Researcher: One face of the transcription antitermination protein NusB mixes exposed aromatic rings with polar and charged side chains, mostly on helices. A binder has to cover the greasy parts without leaving buried polar groups unpartnered.

The target is: MKPIMRHKARFHALQALYQVLFTQDIAETVIVQHVDEINPDKVDVEYFRKLTVGILNDPAQLDEKFKPFLTRALSELTPIEHCVLRLATYELLYCSEVPYKVVINEALELNKAFGAQEGFKFVNGVLDKVAKQLRASELIDQGK

The starting nanobody is: EVQLVESGGGLVQAGGSLRLSCVASGIMFFDSALAWYRQPPGNERDWVATIFFPFERAADSVKGRFTVSRDNAKNTLYLQMNSLEPEDTATYYCWDFMEHIWGQGTLVTVSS

Predicted complex (target, then binder):
């Protein structure tokens, strides 16, 4: 599927994750609603489903991966920062076909669109460290 | 296929108001994350405001003075600028985060 279609899928996935987290709506209902509204000719719907179903199945597992690198308590993350960190961590763990630099760049794009103006530096710093842990072989292959 | 065209810029005295428009074609606004950026003369583009349902945000430097909004029926993004200051002088651009496209810009000049 084209990178731009996955880019759009990430935006929709973040919107759905925030909706579930902030509004306490049932995850399955939220996912179905978004799928019904998405244009499958422009958005990678299967990638959207992979992200949303995968993340919402066990969000605490994802939190454990980035929590050691936070400079503040988990409870002090904004809802948007929290959702972006979960999404990017999921991709680093389970979407090996996506290069780690792409995962981090897409997370930056999401945070710029949704988060505080300076929040992207914080998120990017955390994800650099998570990538070192989760994508070590890819980092070694690129000589970094 | 996707185009963004800004309009509404011009010369205005400090304390005045302007309303900028960005007309999109080839996208449905409900499905897109849209923003206003500005480029002051000789400087880099700075983020001004973003709208992506249900989120609306503006930079601290313009909070309370600038309001972003959209009209889905007209496929148009707006920036209402009030209490303009000379420091607001810039070329204003709309940006689509999902399509990765810029408009061509509209110049706003605020005189003292």
């Amino acid at each position: 599927m084209k990178p731009i279609m996955r880019h759009k899928a990430r935006f929709h996935a973040l919107q759905a994750l925030y909706q579930v987290l902030f509004t306490q709506d049932i995850a399955e209902t939220v996912i179905v609603q978004h799928v019904d509204e998405i244009n499958p000719d422009k958005v990678d719907v299967e990638y959207f489903r992979k992200l949303t179903v995968g993340i919402l199945n066990d969000p605490a597992q994802l939190d454990e991966k980035f929590k050691p690198f936070l400079t503040r308590a988990l409870s002090e993350l904004t809802p948007i920062e929290h959702c972006v960190l979960r999404l990017a961590t999921y991709e680093l763990l389970y979407c090996s076909e996506v290069p780690y630099k792409v995962v981090i760049n897409e997370a930056l794009e999401l945070n710029k669109a949704f988060g505080a103006q300076e929040g992207f530096k914080f998120v990017n710093g955390v994800l650099d460290k998570v990538a070192k842990q989760l994508r070590a072989s890819e980092l070694i292959d690129q000589g970094k | 296929e996707v185009q963004l065209v800004e309009s509404g810029g011009g010369l205005v005295q400090a304390g005045g108001s302007l309303r900028l428009s960005c007309v999109a074609s080839g996208i449905m606004f409900f499905d897109s994350a849209l923003a206003w950026y500005r480029q002051p003369p000789g400087n880099e583009r700075d983020w001004v405001a973003t709208i992506f349902f249900p989120f609306e945000r503006a930079a601290d430097s313009v909070k309370g003075r600038f309001t972003v909004s959209r009209d889905n029926a007209k496929n148009t993004l707006y920036l209402q600028m009030n209490s303009l200051e000379p420091e607001d002088t810039a070329t204003y651009y709309c940006w689509d985060f999902m399509e990765h496209i810029w408009g061509q810009g509209t110049l706003v000049t605020v005189s003292s």

With both chains numbered sequentially, not by an antibody scheme, how do they meet?

Modeller: All structures and effects on binding here are computed from a predicted interface, not measured. In the binder's CDR2, F52 and F55 lie against target F114, while A33 in CDR1 and F97 and M98 in CDR3 gather around target F11. Binder E99 forms a salt bridge with target K8.

Researcher: What does H100N do in CDR3?

Modeller: It is predicted to weaken binding. Binder H100 rests against target H7 and hydrogen-bonds to it. Asparagine can hydrogen-bond but lacks the ring's surface, which may matter, though the mutant has no reliable pose to inspect.

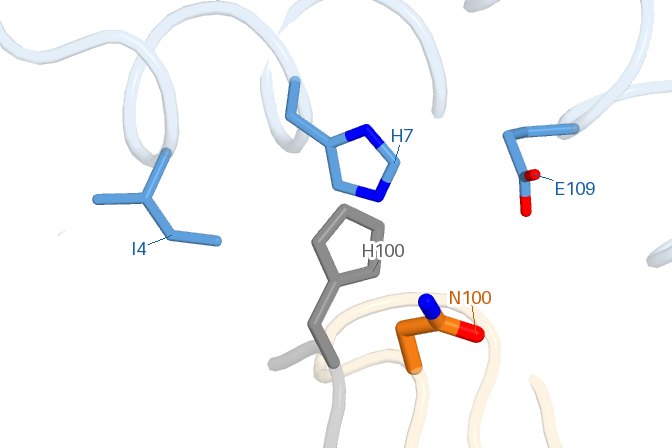
H100N near target I4, H7 and E109, with the old side chain gray, the new one orange and target residues blue. The close-ups each come from a single predicted structure, whose polar contacts are dashed; the text follows the consensus of the predictions, so the two can differ.

Researcher: And T50V, in CDR2?

Modeller: That scores below the starting design. Binder T50 touches target A113. Valine is similar in size but has no hydroxyl, so polarity may count here, although the mutant cannot be placed with confidence.

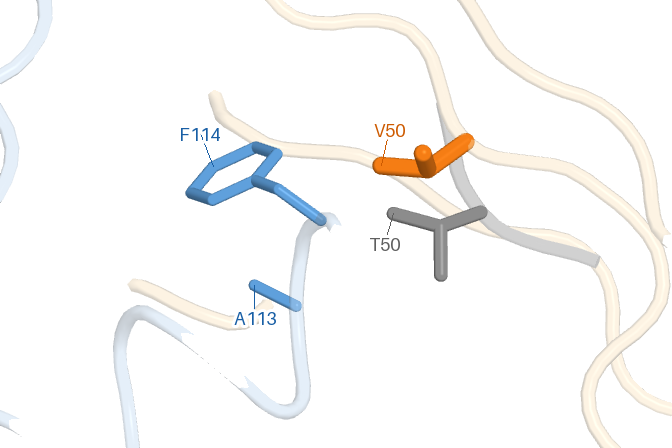
T50V beside target A113 and F114.

Researcher: How about F97H in CDR3?

Modeller: It ranks worse than the start. Binder F97 covers target F11, K112 and A113, and its backbone hydrogen-bonds to target H7. The mutant's pose is uncertain, but a smaller, more polar ring plausibly suits this patch less well.

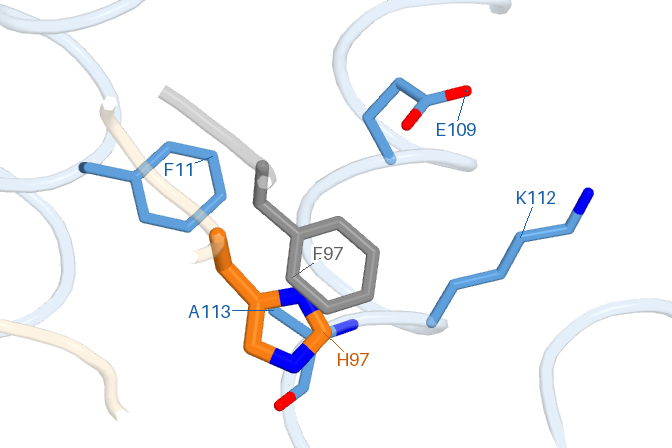
F97H among target F11, E109, K112 and A113.

Researcher: What happens with T50M?

Modeller: It is expected to hurt. Methionine is longer than the threonine that meets target A113 and, like valine, lacks a hydroxyl. Without a dependable pose, the cause stays open.

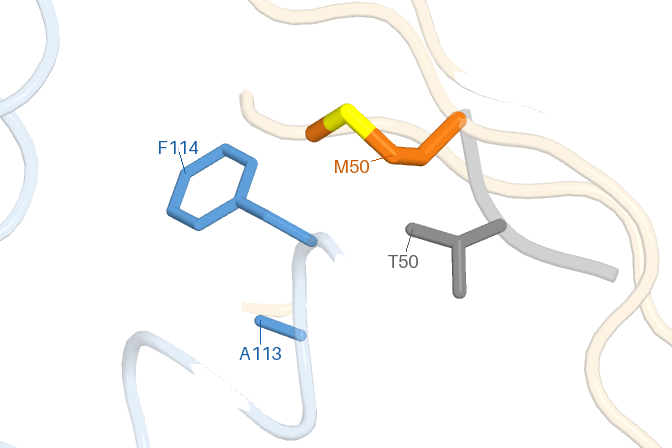
T50M next to target A113 and F114.

Researcher: What about A59Y, in CDR2?

Modeller: By the score, it is inferior to the start. Binder A59 has no consistent contact with the target, and the mutant's placement is unclear, so contacts do not explain this result.

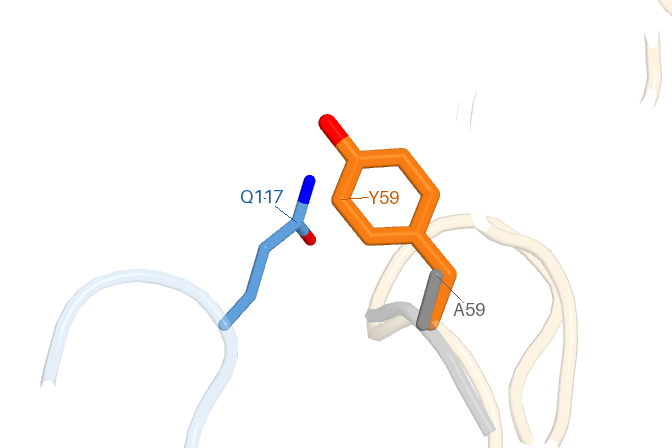
A59Y laid onto the earlier design's pose, near target Q117.

Researcher: And A33M in CDR1?

Modeller: This mutant ranks worse. Binder A33 sits against target F11, where a long side chain may not fit. That is an inference, as no convincing pose emerges.

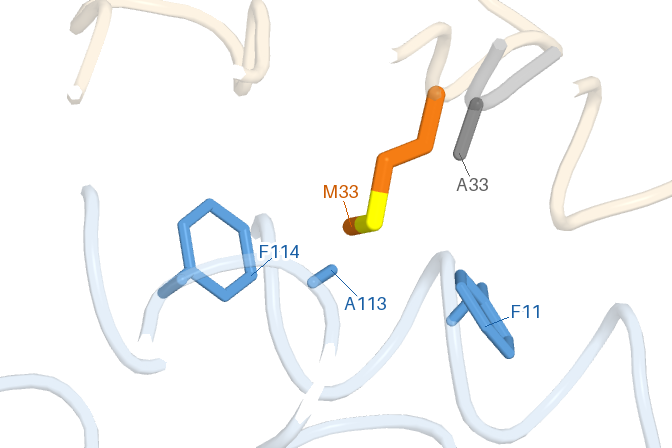
A33M with target F11, A113 and F114.

Researcher: How does F55K in CDR2 fare?

Modeller: It is predicted to weaken binding. Binder F55 nestles against target Y18, I80 and F114. Lysine's position is unresolved, but a charged chain is probably a poor replacement for a ring in that hydrophobic cluster.

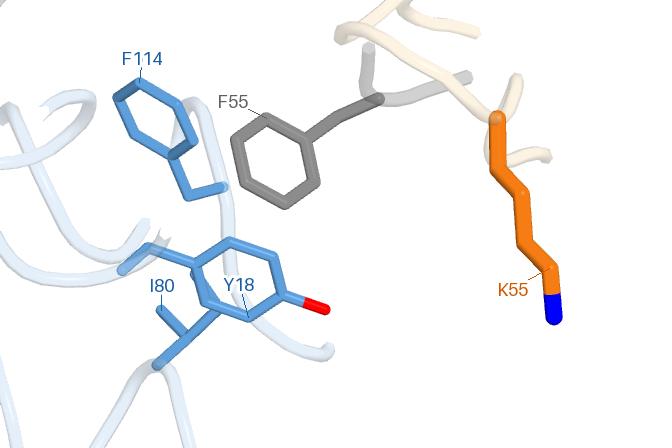
F55K laid onto the earlier design's pose, with target Y18, I80 and F114.

Researcher: And next door, P54S?

Modeller: It scores below the start, which remains the best design so far. Binder P54 makes no lasting target contact here, and the mutant has no trustworthy pose. Contacts offer no explanation, though proline may hold the loop in shape.

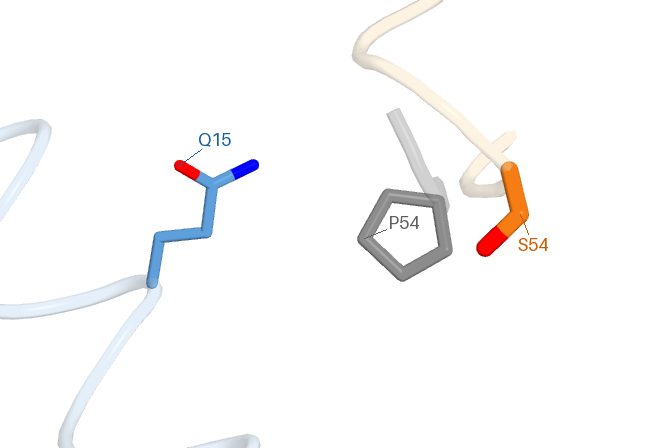
P54S laid onto the earlier design's pose, near target Q15.

Researcher: What does D31R do in CDR1?

Modeller: It is predicted to strengthen binding greatly, and becomes the best design so far. Binder D31 only grazes target H12 and E37. Arginine forms a salt bridge with E37, hydrogen-bonds to target Q19 and H34, and lies along H12 and H34. Replacing a like charge with a longer, oppositely charged side chain probably explains the gain. Elsewhere, binder framework residue W47 now meets target F114, while binder F30 and R57 lose their packing against target E37 and F114, respectively.

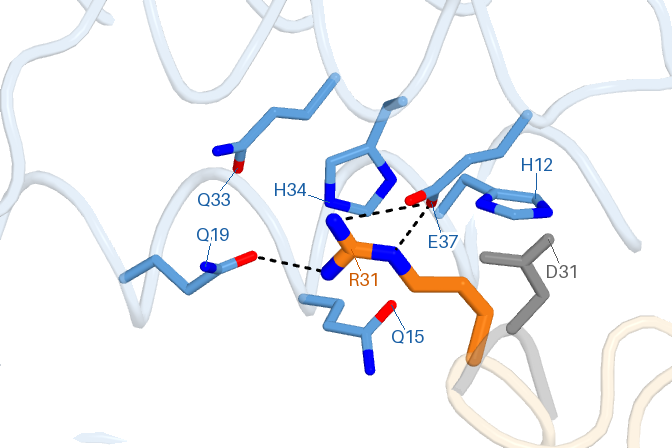
D31R, with the old binder laid onto the new pose, near target H12, Q19, H34 and E37.

Researcher: With R31 in place, what about F53Y in CDR2?

Modeller: It ranks better and is carried forward. Either residue makes a backbone hydrogen bond to target Q15, and binder R57 loses a hydrogen bond to the backbone of target F114. The added hydroxyl has no evident partner, so the contacts leave this gain unexplained.

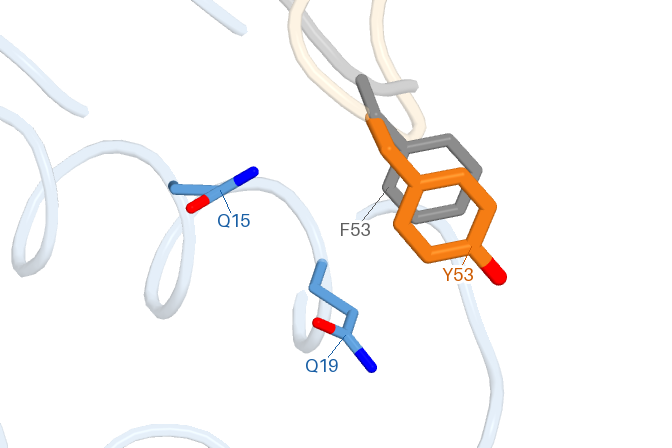
F53Y near target Q15 and Q19.

Researcher: How does T50M behave on the D31R/F53Y background?

Modeller: It scores far below the best design so far. Here threonine touches target F114, and methionine reaches both A113 and F114. The extra contact does not account for the drop; crowding or the missing hydroxyl might, and the latter would also fit the valine result.

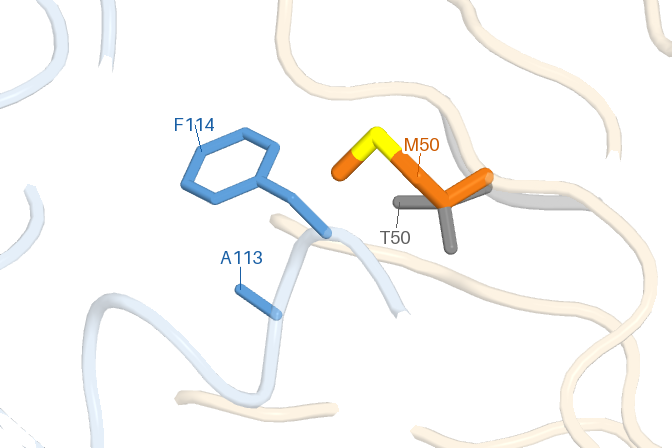
T50M alongside target A113 and F114.

Researcher: And F97M?

Modeller: That substitution is expected to hurt. In this design binder F97 contacts target F11, A113 and F114, whereas methionine keeps F11 and A113 but loses F114. Together with F97H, this suggests a preference for a large, nonpolar ring.

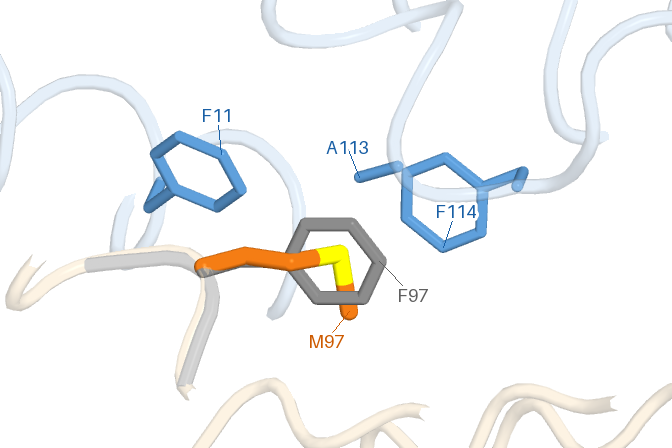
F97M among target F11, A113 and F114.

Researcher: What about P54R?

Modeller: It ranks far worse. Binder P54 now lies against target Y18, Q19 and F22, while the mutant cannot be reliably positioned. Since serine also fares worse, proline's compact, rigid ring may be what the loop needs.

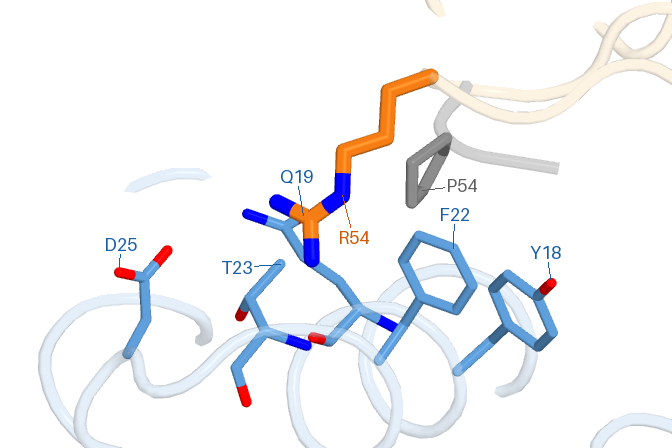
P54R laid onto the earlier design's pose, near target Y18, Q19, F22 and T23.

Researcher: How does H100I compare?

Modeller: It is superior by the score, and joins D31R/F53Y in the best design so far. Histidine at this stage only brushes target H7, whereas isoleucine settles against both I4 and H7. Nonpolar packing seems useful here, consistent with the result for asparagine, although that comes from a different background.

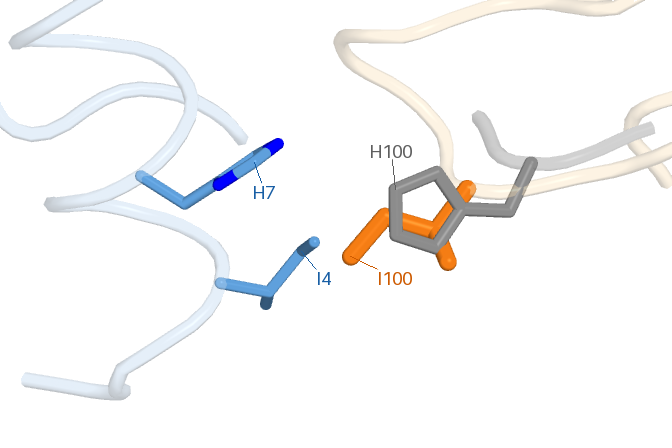
H100I beside target I4 and H7.

Researcher: And R31K?

Modeller: It is predicted to weaken binding, so arginine stays. Lysine keeps the salt bridge to target E37 and touches H34 and E37, but loses the hydrogen bonds to Q19 and H34 and the contact with H12. Arginine's broad, flat group of hydrogen-bond donors apparently contributes more than charge.

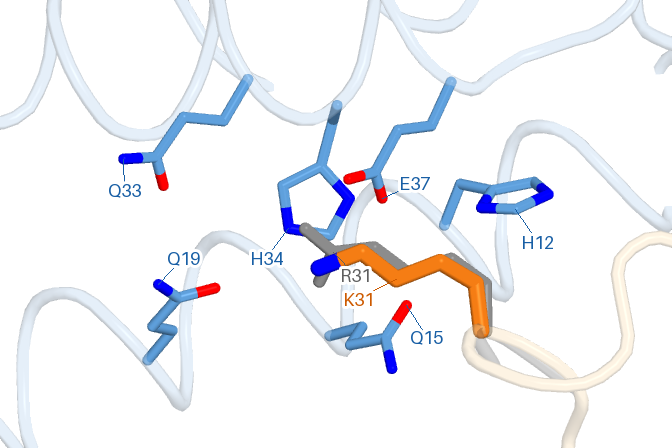
R31K with target H12, Q19, H34 and E37.

Researcher: Which design is best overall?

Modeller: D31R/F53Y/H100I, which ranks far better than the start and has a confidently predicted interface.

Its sequence is: EVQLVESGGGLVQAGGSLRLSCVASGIMFFRSALAWYRQPPGNERDWVATIFYPFERAADSVKGRFTVSRDNAKNTLYLQMNSLEPEDTATYYCWDFMEIIWGQGTLVTVSS

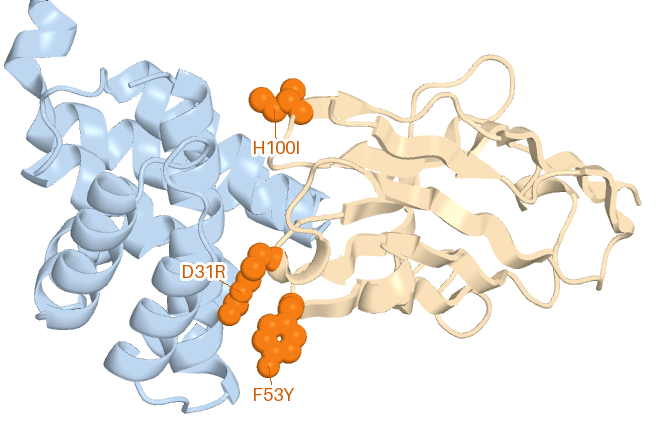
The whole final complex, with the target pale blue, the binder pale orange and the D31R/F53Y/H100I side chains as orange spheres.

Researcher: So what does this target want from a binder?

Modeller: The predictions favor a hydrophobic core with well-matched polar contacts around it. Binder F52, F55, F97 and M98 cover the patch around target F11, Y18 and F114, with phenylalanine preferred over the replacements at 55 and 97. Arginine at binder position 31 gives the largest predicted gain, linking target E37, Q19 and H34, while binder E99 pairs with target K8. Isoleucine is favored at 100, against target I4 and H7, and tyrosine at 53 for unclear reasons.

They also favor keeping the binder's compact residues: A33 against target F11, P54 against target Y18, Q19 and T23, and T50, which in the final design hydrogen-bonds to the backbone of target A113. They argue against bulk at binder positions 33, 50 and 59, losing the hydroxyl at 50 or the proline at 54, putting lysine into the aromatic core, and leaving an acidic residue at 31 facing target E37.